The target is a bacterial two-component hybrid sensor and regulator, possibly a single domain of it.

Target sequence: MSNKILIIDDDADYVDAMSTLLTAKNYDVISAPNGEEGFKKAKKEAPSLILLDVMMTHKSEGFDIARNLKGDEATKDIPVIMITGIRKEMNLPFGFEPDSDWLPVKTVLEKPIKPDTLLKAVEENIKK

Starting minibinder sequence: DSYAERLARKISEFAAFAASVKDPSTRESGEFLTRGLNRMHNTGALKAVEKYHELALDWLRSKQ

Predicted starting complex, target first:
Amino acid sequence: MSNKILIIDDDADYVDAMSTLLTAKNYDVISAPNGEEGFKKAKKEAPSLILLDVMMTHKSEGFDIARNLKGDEATKDIPVIMITGIRKEMNLPFGFEPDSDWLPVKTVLEKPIKPDTLLKAVEENIKK
Amino acid sequence: DSYAERLARKISEFAAFAASVKDPSTRESGEFLTRGLNRMHNTGALKAVEKYHELALDWLRSKQ
Repeated sequence: MSNKILIIDDDADYVDAMSTLLTAKNYDVISAPNGEEGFKKAKKEAPSLILLDVMMTHKSEGFDIARNLKGDEATKDIPVIMITGIRKEMNLPFGFEPDSDWLPVKTVLEKPIKPDTLLKAVEENIKK
Repeated sequence: DSYAERLARKISEFAAFAASVKDPSTRESGEFLTRGLNRMHNTGALKAVEKYHELALDWLRSKQ
């Protein structure tokens, strides 16, 4: 039973907040500030869950990262929860939903995320 | 025209519509949606293209 969670997000304050919450629930938390480092850590550490931010300021959008993780033998079985502020940032009346082809994640959470909502999603989706 | 080809044309028409919008924030969001629709199409998720194209078009029309 693995309890290692990888957070891929370039917002250090948000990562710290999530890490504090998850560590209090006895999860082991590691993080990466971008997709390149996230891929390396996912392969090396074999986490049981990935929390992935969509709107990182680096080379690729979170949508591409989610598909790339699914396309690699070393990471394809790691469940991914996407975390996004995209509805608020783009002022859209709709959000995006998981899809096996274009958005292969377990679920999508829209920022701001209540602590209980995050914890439920992690518990429900972490590879056991 | 195949189903995929018709949807690709709809994405192109949406992109042209979004590009014509004067409000910079709305135009930026339209460009983001165009990229998403193209990604859906490129992966073969044609039902997703149809769904999100309708949502995106309704939204963009609401900004007129």

All structures and binding outcomes here are computed predictions, not measurements.

Trial 1, A45→M, is predicted to weaken binding relative to the starting design, the initial reference. A45 sits in a binder loop and rests against target W102. The methionine variant cannot be placed reliably on the target, so its contacts are unknown, but a long side chain may not fit where a methyl group meets the ring.

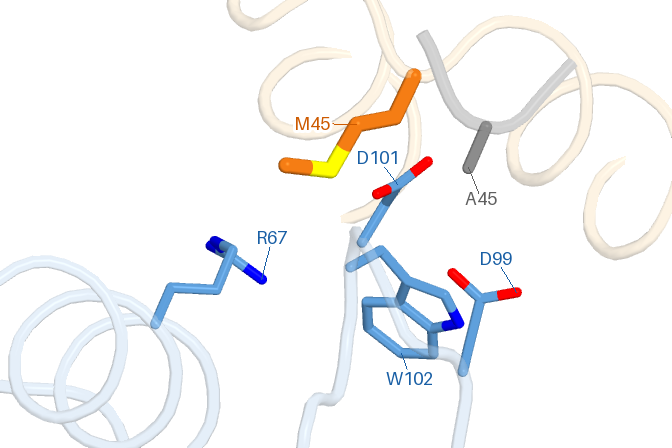
A45→M near target R67, D99, D101 and W102, with the old side chain gray, the new one orange and target residues blue. These views use one predicted model apiece and draw its polar contacts as dashes; the discussion ignores those that don't recur across predictions.

In trial 2, A48→L is predicted to be harmful. A48, in binder helix 3, only grazes target D99 and W102. With leucine there is no dependable model of the complex, which suggests that this light contact leaves little spare room.

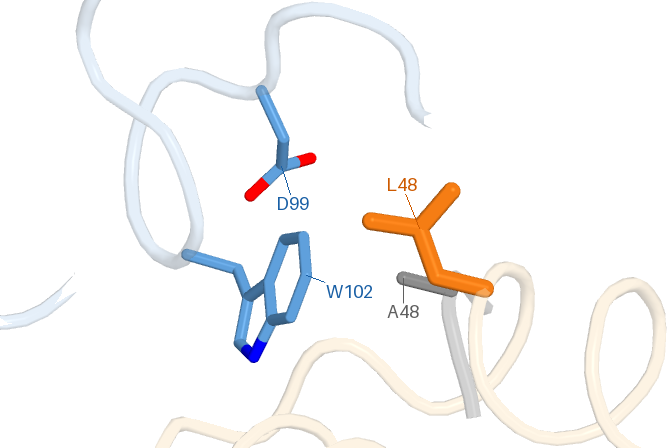
A48→L beside target D99 and W102.

Trial 3 makes A48→G, and the predicted effect is negative. The methyl group near target D99 and W102 is gone, and the binder's placement becomes uncertain. Since both larger and smaller residues fare worse, alanine may offer a useful balance: it is compact, yet supports a helix better than glycine.

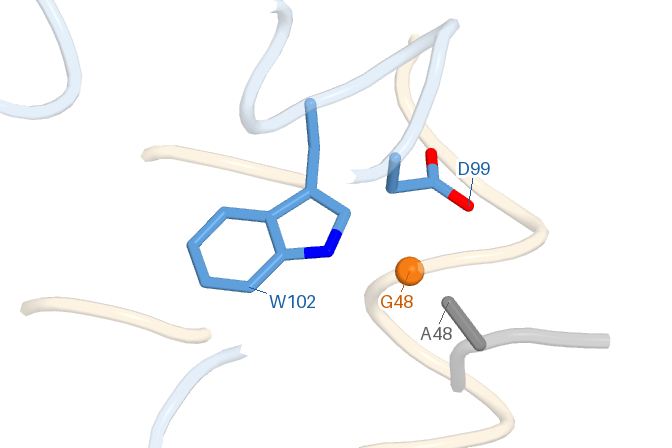
A48→G beside target D99 and W102.

R39→P, in trial 4, is predicted to impair binding severely. From binder helix 2, R39 forms salt bridges with target E61 and D64, although it also lies near the positive R67. The variant has no trustworthy bound arrangement. Proline removes the charge and lacks the backbone hydrogen a helix needs, and either could contribute.

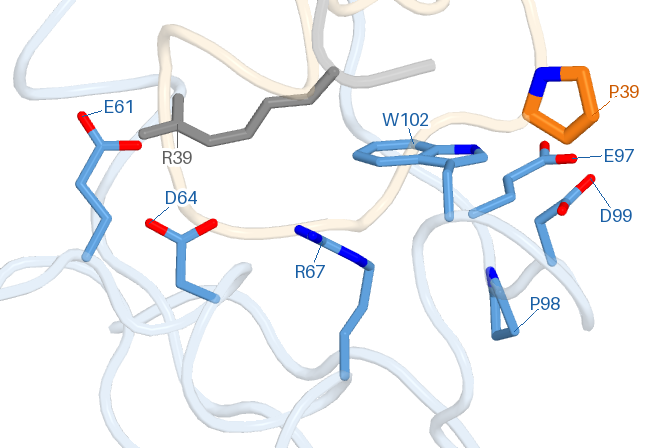
R39→P laid onto the reference pose, near target E61, D64 and R67.

Trial 5, F32→M, is predicted to be very harmful. F32 projects from binder helix 2 into a hydrophobic cluster of target F63, I86, M90 and F96. Methionine is also nonpolar, but gives no convincing complex. A flexible chain probably cannot replace the broad, rigid face of the ring.

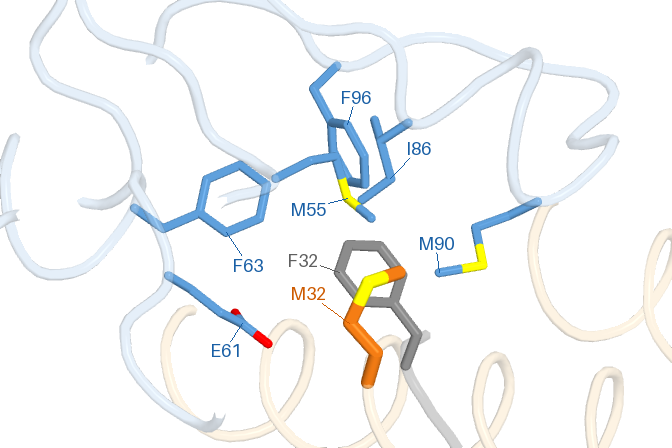
F32→M among target F63, I86, M90 and F96.

For F32→V in trial 6, the predicted effect is strongly negative. How this variant sits on the target is unresolved. Valine is probably too short to span the cluster that phenylalanine touches, and its branching near the backbone suits helices poorly. Being hydrophobic does not seem to be enough here.

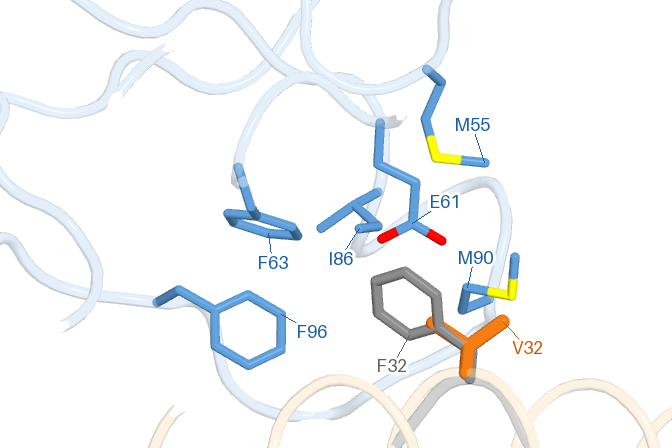
F32→V laid onto the reference pose, among target F63, I86, M90 and F96.

In trial 7, Y52→Q is predicted to weaken binding greatly. Y52, in binder helix 3, lies against target F94, F96 and W102 and hydrogen bonds to the backbone of E97. Glutamine can also form hydrogen bonds, yet yields no reliable placement, pointing to a need for the ring against this aromatic target loop.

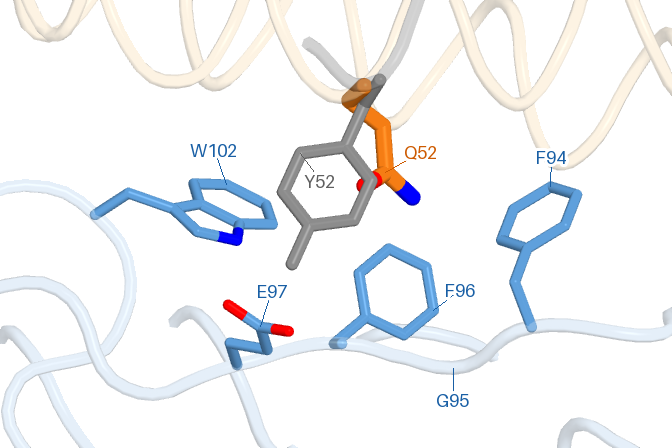
Y52→Q with target F94, F96, E97 and W102.

Trial 8, L55→I, is predicted to impair binding. L55 in binder helix 3 contacts target F94, while the isoleucine variant is modelled too uncertainly to assign contacts. The two residues are the same size, so moving the branch toward the backbone may spoil the reach to F94 or strain the helix.

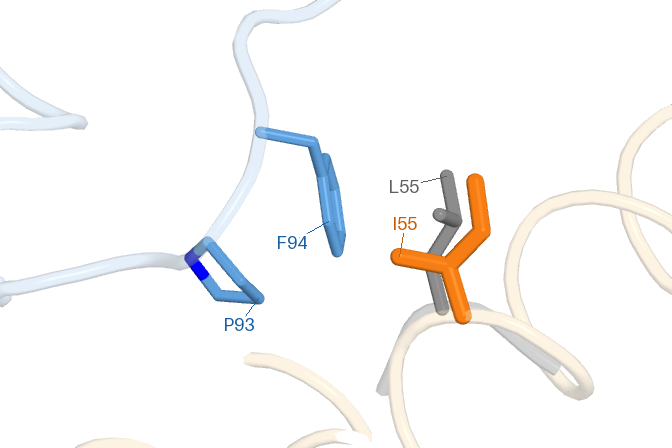
L55→I near target P93 and F94.

L55→M, in trial 9, is predicted to be harmless but brings no gain, so the reference keeps leucine. Methionine touches target F94 just as leucine does. Neither branches next to the backbone, which may explain why both suit this position better than isoleucine.

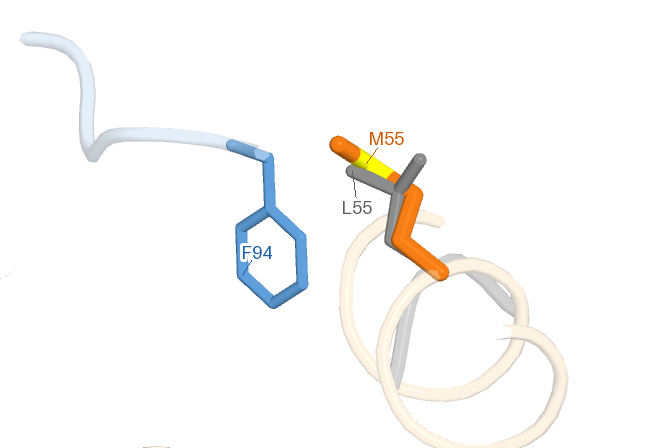
L55→M beside target F94.

The predicted effect of S29→L in trial 10 is negative. S29, in binder helix 2, both touches target M90 and hydrogen bonds to its backbone. Leucine leaves the binding geometry in doubt. It has no hydroxyl to make that bond, and may be too bulky for so close an approach.

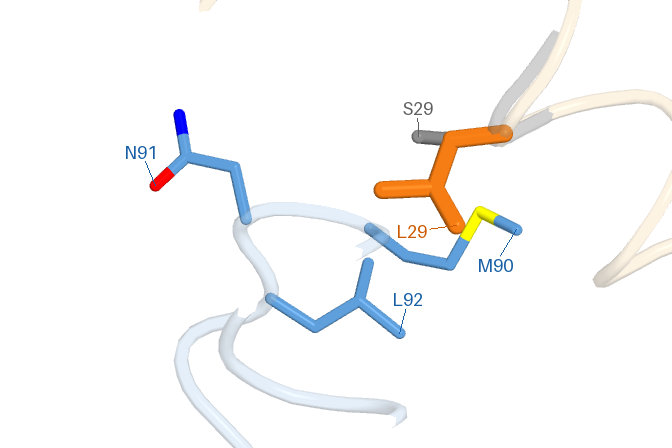
S29→L laid onto the reference pose, near target M90, N91 and L92.

Trial 11, L33→I, is predicted to weaken binding. Both residues reach target L92 and F94 from binder helix 2, but the surroundings shift. Binder F32 gains contact with target L92, while binder S29 and W59 lose their packing against M90 and L92 respectively. The altered branching may unsettle the neighbouring fit.

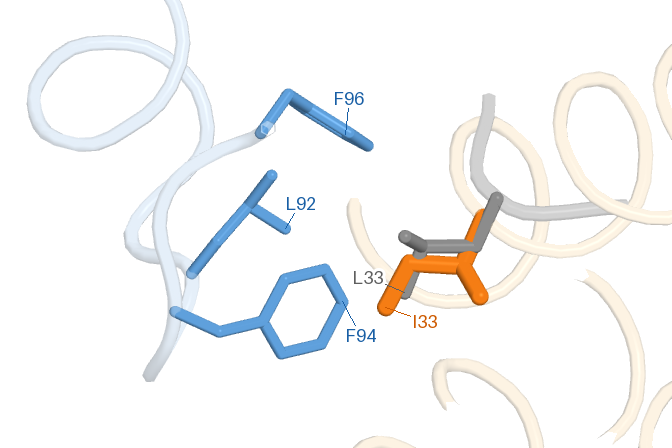
L33→I with target L92, F94 and F96.

In trial 12, R35→H is predicted to leave binding about the same and is not carried forward. R35 in binder helix 2 forms a salt bridge with target E61, whereas histidine makes no lasting contact. That bridge appears dispensable, as is common when water competes for charged groups.

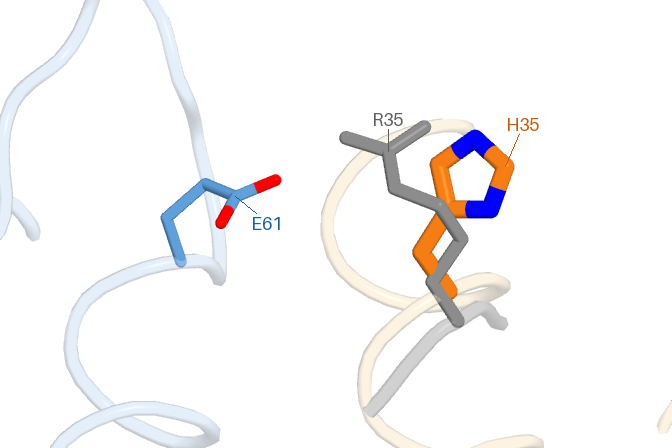
R35→H near target E61.

Trial 13, T43→A, is predicted to improve binding and becomes the reference. At the end of binder helix 2, threonine leans on target R67, while alanine meets W102 instead. Binder R39 is no longer close to the like charge of target R67, and binder Y52 loses its contact with W102. A snug methyl contact and reduced repulsion may outweigh that loss.

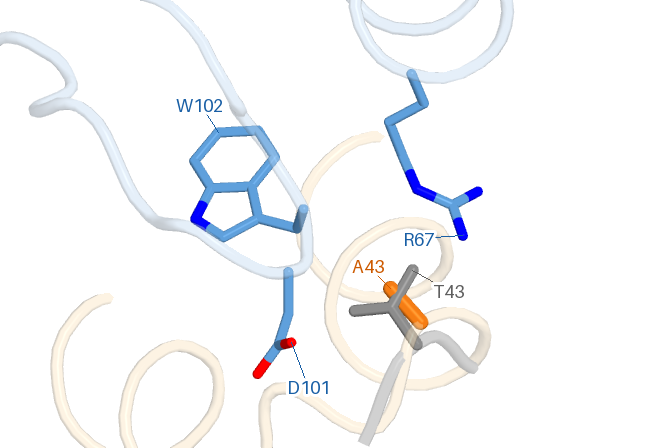
T43→A near target R67, D101 and W102.

Y52→G, in trial 14, is predicted to be very harmful. In the new reference, binder Y52 still contacts target F94 and F96 and bonds to the E97 backbone. Glycine has no side chain for either role, and no credible complex emerges. It may also loosen the helix, but the similar result with glutamine suggests that tyrosine itself matters.

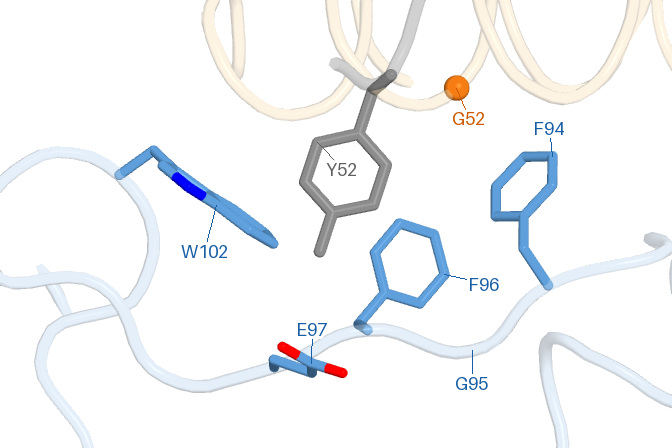
Y52→G with target F94, F96, E97 and W102.

Trial 15 introduces A56→R, with a strongly negative predicted effect. A56 in binder helix 3 only brushes target F94, and the arginine variant finds no well-defined position on the target. A long, charged side chain is probably hard to accommodate beside this hydrophobic patch.

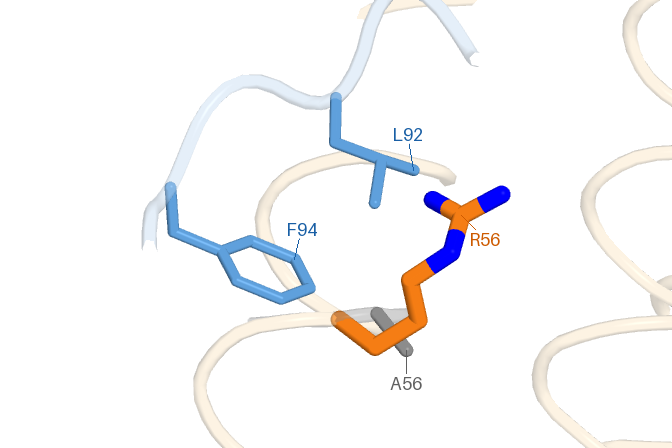
A56→R near target L92 and F94.

In trial 16, G36→M is predicted to strengthen binding and joins T43→A in the reference. G36 in binder helix 2 has no stable target contact, whereas methionine reaches F63, F96 and W102. Binder F32 also trades a contact with target M55 for one with L92. Methionine plausibly fills a gap among the three aromatic side chains, and may stabilize the helix as well.

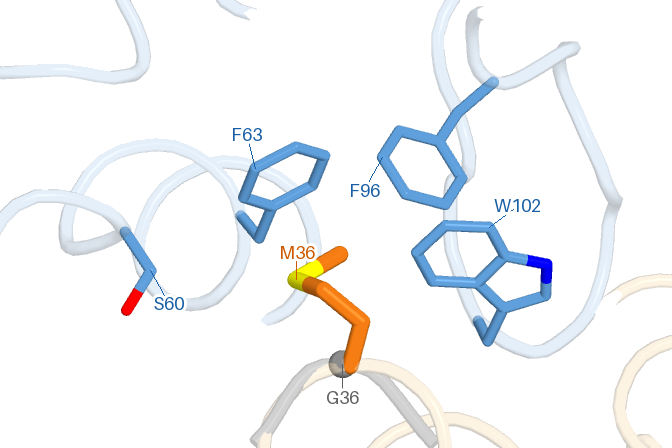
G36→M among target S60, F63, F96 and W102.

W59→F, in trial 17, is predicted to be helpful and is carried forward. In the reference, W59 of binder helix 3 lies against target L92 and P93 and hydrogen bonds to the N91 backbone. Phenylalanine gives up that bond but packs against all three residues. The smaller ring may fit this loop closely enough to compensate.

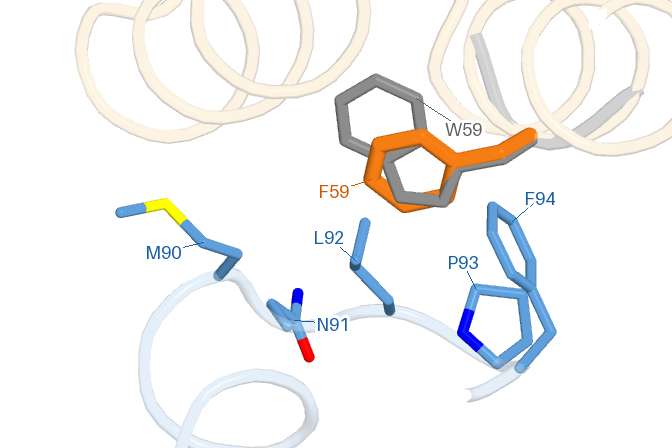
W59→F beside target N91, L92 and P93.

Trial 18, M40→Y, is predicted to impair binding severely. From binder helix 2, both residues contact target F96 and W102, and the only loss is between binder F59 and target N91. The contacts do not explain so large an effect, though a rigid ring with a polar tip may fit less comfortably than methionine.

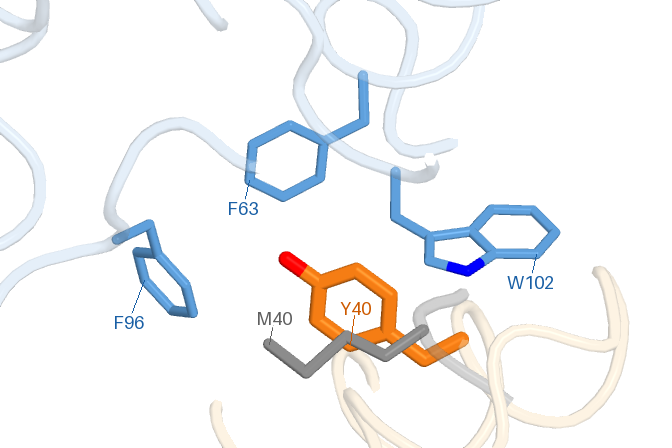
M40→Y with target F63, F96 and W102.

In trial 19, F32→M is predicted to weaken binding relative to the current reference. Binder F32 touches target I86, M90, L92 and F96, while methionine retains only I86 and M90. The penalty is smaller than in trial 5, but again suggests that the ring is needed to span the target's helix and adjoining loop.

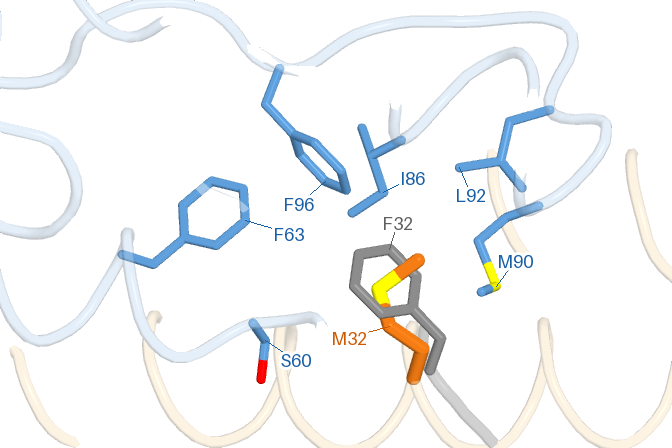
F32→M among target I86, M90, L92 and F96.

The best design overall carries the substitutions G36→M/T43→A/W59→F. It has a confidently modelled interface and is predicted to bind far better than the starting design.

Final sequence: DSYAERLARKISEFAAFAASVKDPSTRESGEFLTRMLNRMHNAGALKAVEKYHELALDFLRSKQ

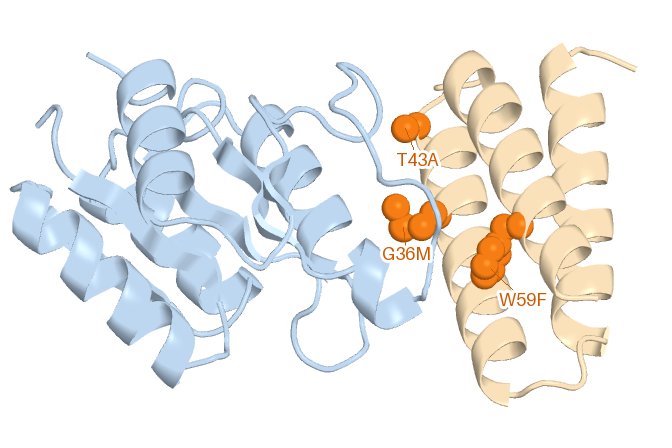
The final complex, with the target pale blue, the binder pale orange and the side chains of G36→M/T43→A/W59→F as orange spheres.

The predictions favor a binder that covers the target's hydrophobic surface, from I86 and M90 through L92, F94 and F96 to W102, with closely fitting side chains. Binder F32 and Y52 appear to be the aromatic anchors. Around them, the favored residues are flexible methionines at 36 and 40, leucine at 33, leucine or methionine at 55, and phenylalanine at 59. Alanine is preferred at 43, 45 and 48 near target W102, and at 56 near F94.

Among polar contacts, the predictions favor keeping binder S29 against the target's M90 backbone and binder R39 paired with target D64, while the salt bridge from binder R35 appears optional. They disfavor bulky residues at binder positions 29, 45, 48 and 56, isoleucine at 33 or 55, tyrosine at 40, proline at 39, glycine at 48, and the loss of either aromatic anchor.